The starting design was a 90-residue minibinder that lay with its first and fourth helices against the target, a STAS/SEC14 domain-containing protein from Planctomycetota. All structures and binding outcomes described here were predicted computationally, not measured.

Target sequence: MSITTQEENGLSILRITGQLKKSELDAVQAATAKDFIADPKLKLKLLIIVEDFKGWEADVDWSDMSFYFEYGEKIAKIALVADPKRETELMMFIGSGIRPAPMKFFPPDKIEQAREWLG

Starting design: MSLEKLLGRAMNAFINFAVEVSNETLREFEEAMEDLMEYAKRKGIDPEEVDEVYEELRELRRRFDEDPGGGSLEFAVRVFRRLLRLLFGR

In silico complex, binder last:
């Protein structure tokens, strides 16, 4: 399983290991959409931790942005923890430049600073 | 075509380029970016500002032709982000 999730009082922690698979991301987004539907006032802070990243699954269609356009305003802040060599492509993928929410990158040894920045 | 669908196509093309830096994936990214630029002009964004992004996209192509692995992905992010600033105001 390439994606695991954990919840901590309004903080959603996504851990991605290895290759990011489209079906696994879709499942996380569908589950999160259900939470937003069940609680219209819910807003989340995201801590995304990427380990041993091997890129995106090839030969699948990554064009569906419906989760962002429907629920993007319910994401309050995003911290990305990843290998600096992967910063630019990962920040682009998670919506840097598109999302109004504050977003910040942290190297792997700075995860505690990422948590502090999220508040 | 809607902004959502055009942006999705551009993101998909970007990911394909990130997975495999090649002439074919760059061409796909160029086409998707050009479609977004045309959309931006239709929505009233200053065509001179959009044309500046187009010139950066052509510079990406020149750099890729000279050295495909020499930072082409990082430069593609710069071009994409510049267009996004015009579309979203950041």
């Amino acid at each position: 399983m390439s994606i695991t999730t954990q919840e901590e009082n309004g903080l959603s922690i996504l851990r991605i290991t290895g290759q990011l698979k489209k079906s696994e991301l879709d499942a996380v987004q569908a589950a999160t959409a259900k939470d937003f539907i069940a609680d219209p006032k819910l807003k989340l802070k995201l801590l995304i931790i990427v380990e041993d990243f091997k890129g995106w699954e090839a030969d699948v269609d990554w064009s569906d942005m419906s989760f962002y356009f429907e629920y993007g305003e319910k994401i309050a802040k995003i911290a990305l923890v990843a290998d600096p060599k992967r910063e630019t492509e990962l920040m682009m993928f998670i919506g840097s430049g598109i999302r109004p929410a504050p977003m910040k990158f942290f190297p792997p040894d700075k995860i505690e600073q990422a948590r502090e920045w999220l508040g | 075509m809607s902004l959502e669908k055009l942006l999705g196509r551009a993101m998909n093309a970007f990911i394909n380029f990130a997975v495999e830096v090649s002439n074919e994936t760059l061409r796909e990214f160029e086409e998707a970016m050009e479609d977004l630029m045309e959309y931006a002009k239709r929505k009233g964004i200053d065509p001179e500002e959009v044309d500046e992004v187009y010139e950066e996209l052509r510079e990406l192509r020149r750099r890729f032709d000279e050295d495909p692995g020499g930072g082409s992905l990082e430069f593609a992010v710069r071009v994409f982000r510049r267009l996004l600033r015009l579309l979203f105001g950041r």

On binder helix 1, Met11, Ile15, Ala18 and Val19 covered a hydrophobic surface formed by target Trp56, Trp62, Met92 and Phe93. Helix 4 ran from target Thr88 past Met92 to the loop bearing Ser96, Gly97 and Ile98.

## Variant 1

Mutating asparagine 12 to isoleucine and phenylalanine 14 to tryptophan was predicted to weaken binding greatly. These helix 1 residues gained contacts with target Asp61 and Trp56, respectively. However, isoleucine cannot reproduce asparagine's hydrogen bond to the target Trp62 backbone, a loss that may have contributed.

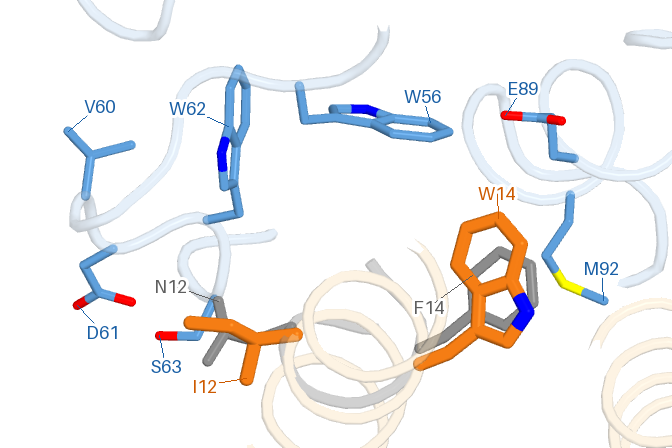
Asparagine 12 to isoleucine and phenylalanine 14 to tryptophan (old side chains gray, new orange), beside target Trp56, Trp62 and Met92 (blue). Only one of the repeated predictions is pictured each time, with dashes for its possible hydrogen bonds; some don't hold up in repeat predictions, and the text doesn't count them.

## Variant 2

Phenylalanine 80 to leucine, arginine 81 to aspartate and glycine 89 to histidine together ranked better. On helix 4, Leu80 still rested on target Met92, whereas Asp81 lost arginine's hydrogen bond to target So far-unchanged Ser96. His89, in the terminal loop, made no lasting contact, and binder Arg85 gained one with target Gly97. The contacts did not readily explain the improvement. All three mutations were carried forward in the best design so far.

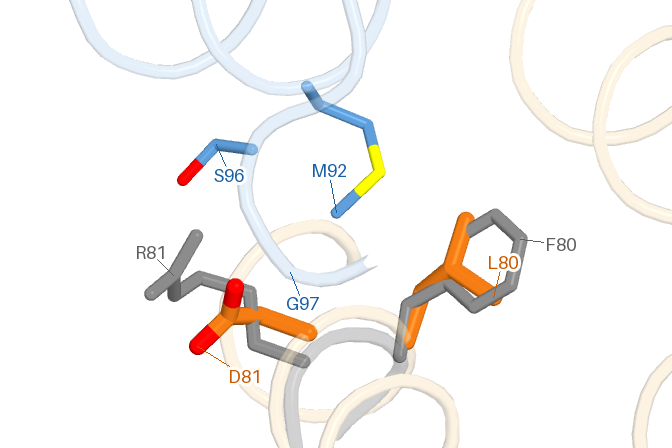
Arginine 81 to aspartate and phenylalanine 80 to leucine, near target Met92, Ser96 and Gly97.

## Variant 3

Computed binding went down sharply with arginine 9 to valine and valine 77 to tryptophan. Binder position 9 only grazed target Ser63 either way, and Trp77 met the same target residues as valine, Thr88 and Met92. The bulky indole may have fitted poorly against that helix.

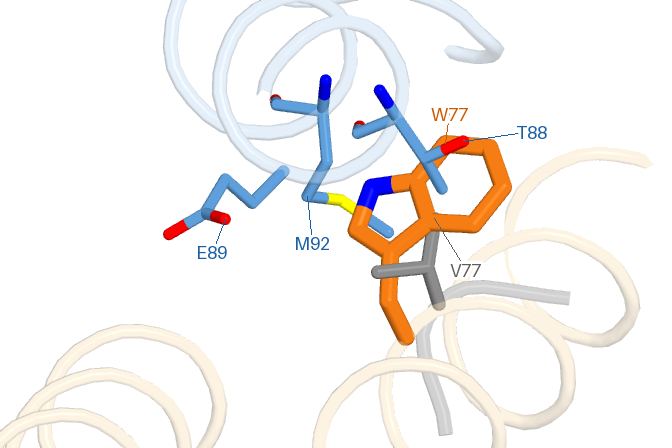
Valine 77 to tryptophan, with target Thr88, Glu89 and Met92.

## Variant 4

Leucine 7 to asparagine, glycine 8 to valine and phenylalanine 14 to tyrosine were predicted to be neutral overall. The binder shifted, with position 7 trading target Met65 and Phe69 for Ile98. Val8 met target Ser63 and Met65, and the Tyr14 hydroxyl allowed a hydrogen bond to target Glu89. Gains and losses may have cancelled, and the mutations were not kept.

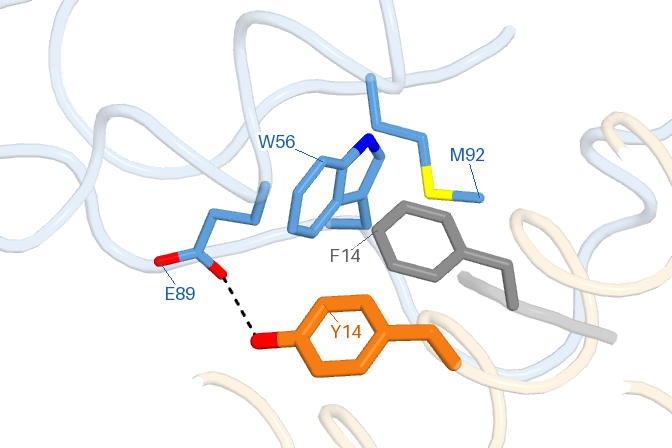
Phenylalanine 14 to tyrosine, with target Trp56, Glu89 and Met92.

## Variant 5

Changing leucine 7 to glutamate, valine 19 to threonine and glutamate 74 to lysine was predicted to diminish binding markedly. Glu7 placed a charge against hydrophobic target Met65, Phe69 and Ile98, and Thr19 largely lost contact with target Trp56. Both plausibly outweighed the closer contact of Lys74 with target Thr88.

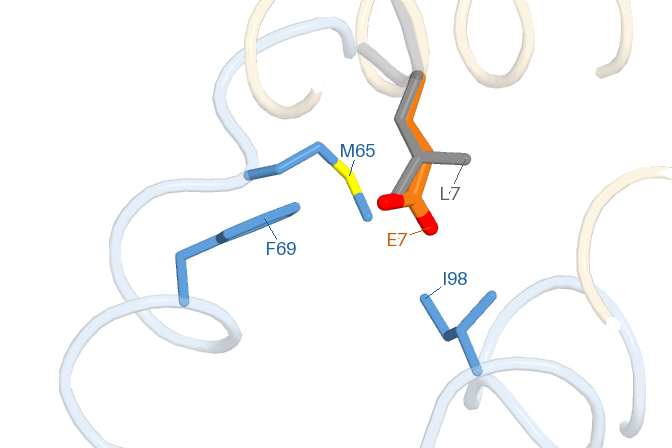
Leucine 7 to glutamate, among target Met65, Phe69 and Ile98.

## Variant 6

The variant with arginine 9 to leucine and phenylalanine 88 to glutamate ranked far worse. Binder position 9 stayed peripheral. On helix 4, Phe88 had covered target Ile98, but Glu88 merely brushed target Gly97, suggesting that a useful hydrophobic contact had been removed.

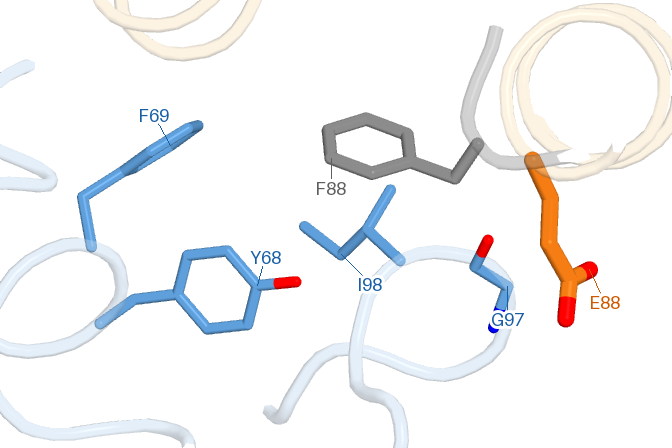
Phenylalanine 88 to glutamate, with target Tyr68, Phe69, Gly97 and Ile98.

## Variant 7

Glycine 8 to aspartate with leucine 73 to lysine was predicted to be strongly deleterious. Asp8 gained a hydrogen bond to the target Met65 backbone. Lys73 replaced leucine's packing on target Glu89 with a salt bridge, but approached the positively charged target Arg86. The new bonds may not have repaid that repulsion and the cost of stripping water from two charges.

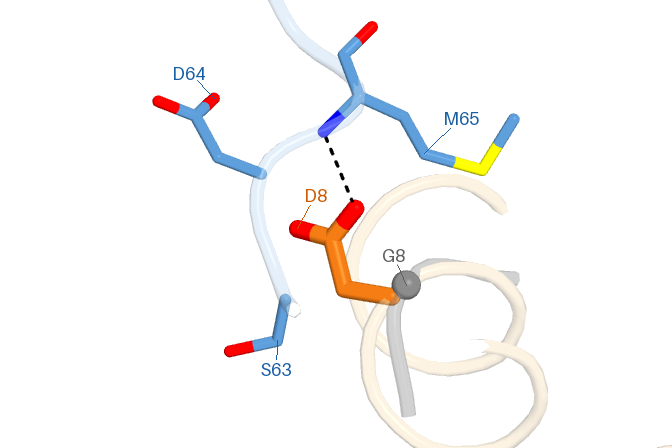
Glycine 8 to aspartate, beside target Ser63, Asp64 and Met65.

## Variant 8

Computed binding went down with glutamate 4 to glutamine, leucine 80 to isoleucine and arginine 85 to histidine. Gln4 removed a negative charge near target Asp64, and Ile80 stayed on target Met92. His85 lost arginine's contact with target Gly97, possibly offsetting any electrostatic relief.

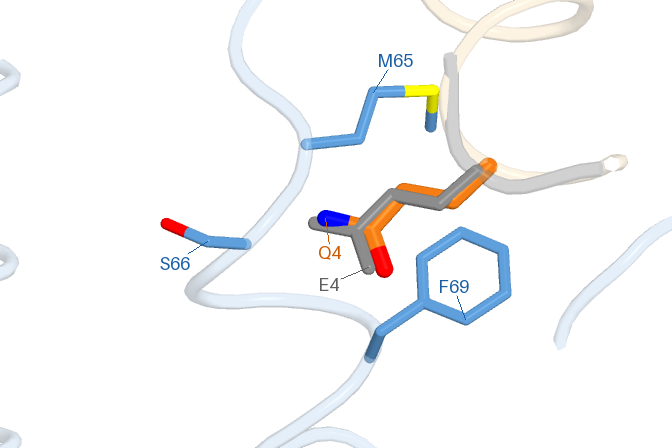
Glutamate 4 to glutamine, with target Met65, Ser66 and Phe69.

## Variant 9

Valine 19 to isoleucine, leucine 80 to phenylalanine and histidine 89 to glycine left computed binding essentially unchanged and were not kept. Ile19 retained target Trp56 and added Ala58, while Phe80 stayed on target Met92. Reverting positions 80 and 89 without evident cost hinted that Asp81 mattered in variant 2, although the accompanying Ile19 prevented a clean attribution.

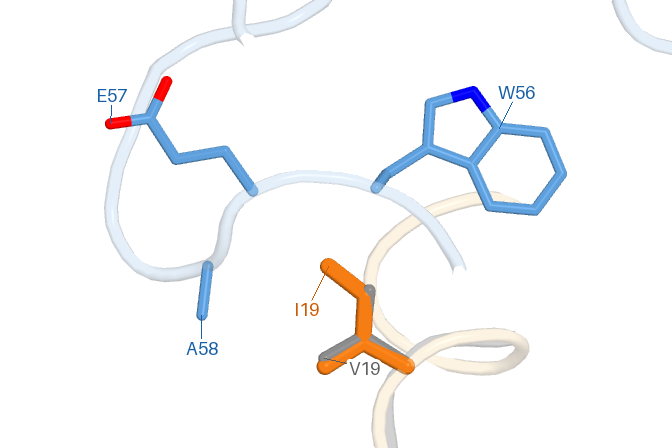
Valine 19 to isoleucine, beside target Trp56, Glu57 and Ala58.

## Variant 10

Isoleucine 15 to phenylalanine, valine 19 to phenylalanine and leucine 80 to histidine were predicted to weaken binding substantially. Binder position 15 lost target Trp62, and positions 18 and 19 lost target Trp56. The rings were perhaps too large to nest against these tryptophans, while His80 put a more polar group on target Met92.

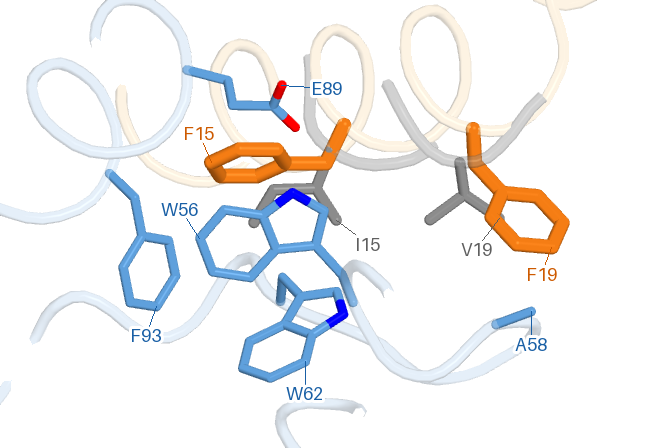
Isoleucine 15 and valine 19 to phenylalanine, with target Trp56, Ala58, Trp62 and Phe93.

## Variant 11

With leucine 73 to tyrosine and leucine 84 to asparagine, the design ranked worse. Tyr73 gained a hydrogen bond to target Glu89, and Asn84 one to the target Ser96 backbone. These apparently failed to compensate for lost packing, including that of Leu84 against target Met92, Gly97 and Ile98.

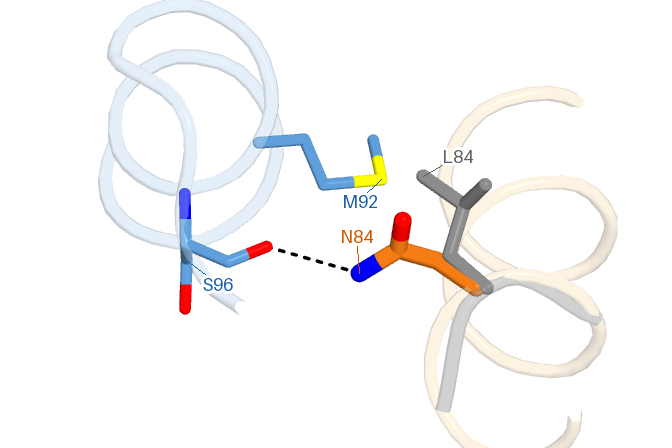
Leucine 84 to asparagine near target Met92 and Ser96, with the old binder superimposed on the new pose.

## Variant 12

Computed binding fell steeply with methionine 11 to tryptophan, valine 19 to phenylalanine and glutamate 74 to serine. Trp11 added target Trp62 to methionine's contacts, but binder Asn12 stopped packing there, suggesting crowding. Phe19 again left target Trp56 for Ala58, and Ser74 lost a marginal contact with target Thr88.

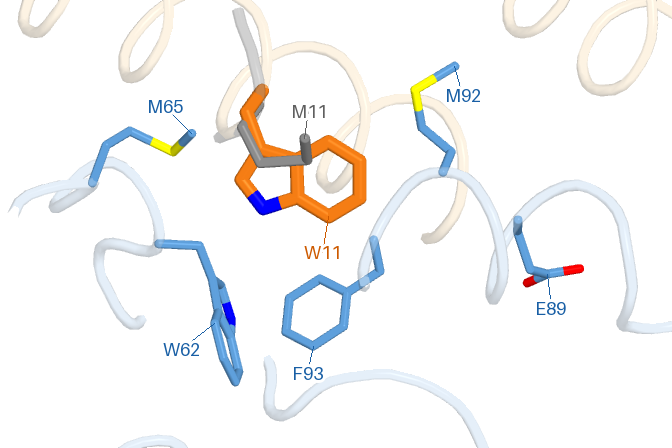
Methionine 11 to tryptophan, among target Trp62, Met92 and Phe93.

## Variant 13

Glutamate 4 to glutamine, leucine 80 to arginine and arginine 85 to leucine were predicted to diminish binding. As in variant 8, position 4 shed its charge near target Asp64 and position 85 lost target Gly97. Arg80 also brought a charge beside hydrophobic target Met92, another possible cost.

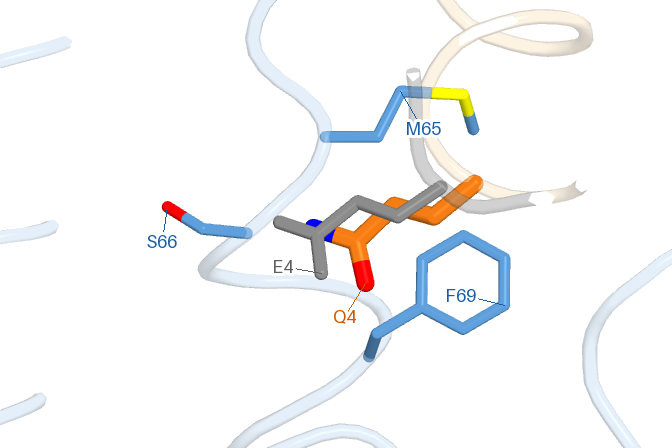
Glutamate 4 to glutamine, near target Met65, Ser66 and Phe69.

## Variant 14

The combination of glycine 8 to alanine, valine 19 to alanine and leucine 84 to phenylalanine ranked much worse. Ala8 settled against target Ser63 and Met65, Ala19 retained target Trp56, and Phe84 kept leucine's partners. Elsewhere, binder Leu7 and Met11 lost target Met65 and Met92, respectively, so the harm may have been indirect.

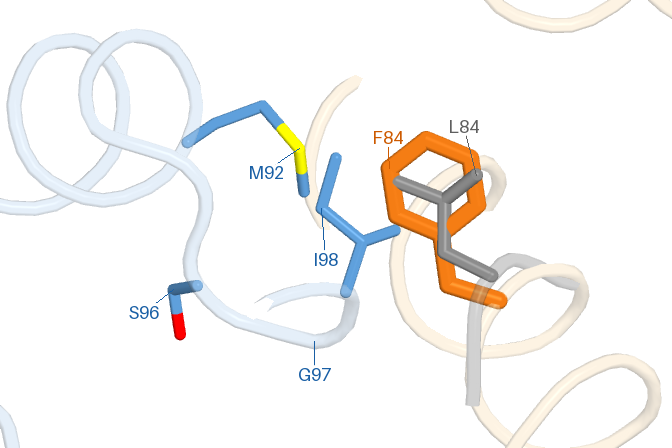
Leucine 84 to phenylalanine, with target Met92, Gly97 and Ile98.

## Variant 15

Asparagine 12 to aspartate with valine 77 to alanine was predicted to strengthen binding. Asp12 preserved the hydrogen bond to the target Trp62 backbone, despite lying near negatively charged target Asp61. Ala77 kept target Thr88 and Met92 and added Glu89, while binder Asp81 now packed against target Met92 and hydrogen-bonded to target Ser96. Alanine may have let helix 4 sit closer, but neither mutation was tested alone. Both entered the best design so far.

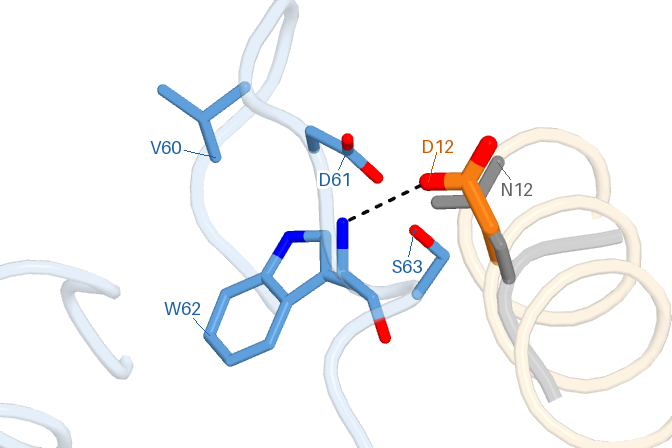
Asparagine 12 to aspartate, beside target Asp61, Trp62 and Ser63.

## Variant 16

Aspartate 12 to lysine, valine 19 to tyrosine and leucine 80 to isoleucine were predicted to be deleterious. Lys12 formed a salt bridge with target Asp61 but gave up the backbone bond to target Trp62. Tyr19 lost target Trp56, while Ile80 remained on target Met92. Complementary charge seemed insufficient to cover these losses.

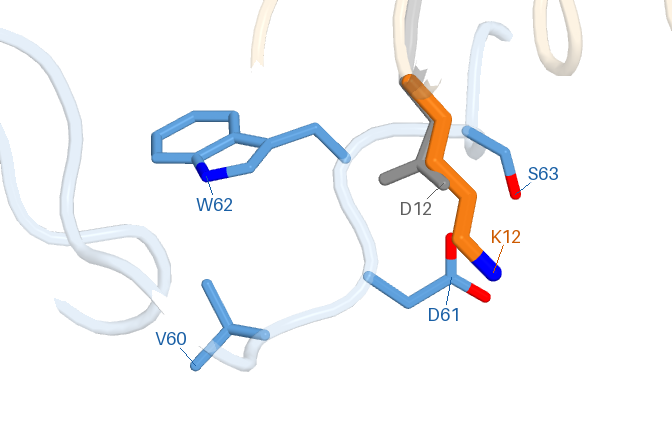
Aspartate 12 to lysine, beside target Asp61, Trp62 and Ser63.

## Variant 17

Computed binding dropped sharply with glutamate 4 to alanine, leucine 80 to phenylalanine and aspartate 81 to arginine. Ala4 and Phe80 kept their packing partners. Arg81 still bonded to target Ser96 but lacked aspartate's hydrogen bond to the target Gly97 backbone. Binder Ala77 lost target Thr88 and Glu89, suggesting that the larger residues unseated helix 4.

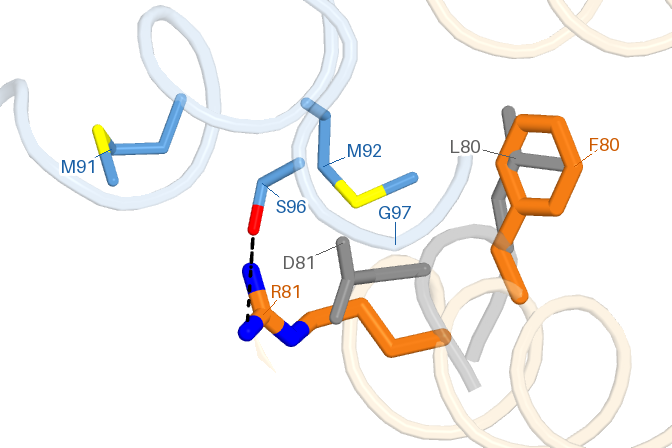
Aspartate 81 to arginine and leucine 80 to phenylalanine, near target Met92, Ser96 and Gly97.

## Final design and target preferences

Variant 15 was best overall, ranking better than the start with a confidently predicted interface. Its changed residues were Asp12, Ala77, Leu80, Asp81 and His89.

Final design: MSLEKLLGRAMDAFINFAVEVSNETLREFEEAMEDLMEYAKRKGIDPEEVDEVYEELRELRRRFDEDPGGGSLEFAARVLDRLLRLLFHR

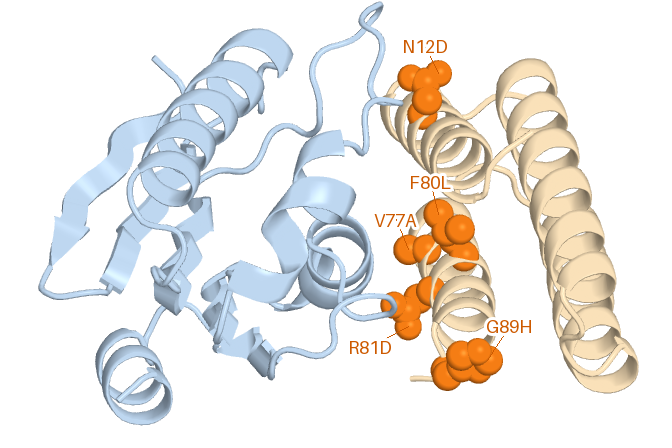
The final complex, with the target pale blue, the binder pale orange and side chains that differ from the start as orange spheres.

Because mutations came in groups, preferences at single positions remained inferences. On binder helix 1, the predictions favored nonaromatic hydrophobic residues at 11, 15 and 19, covering target Trp56, Trp62, Met92 and Phe93. Position 12 was best served by a short polar side chain able to bond to the target Trp62 backbone.

On helix 4, they favored a small residue at 77, leucine or phenylalanine at 80 against target Met92, and Leu84 and Phe88 over target Ile98. Asp81 and Arg85 supplied hydrogen bonds to the target loop around Ser96.

The predictions disfavored variants with aromatic bulk at binder positions 11, 15, 19 or 77, charges at 7, 80 or 88, or new polar bonds gained at the expense of existing packing.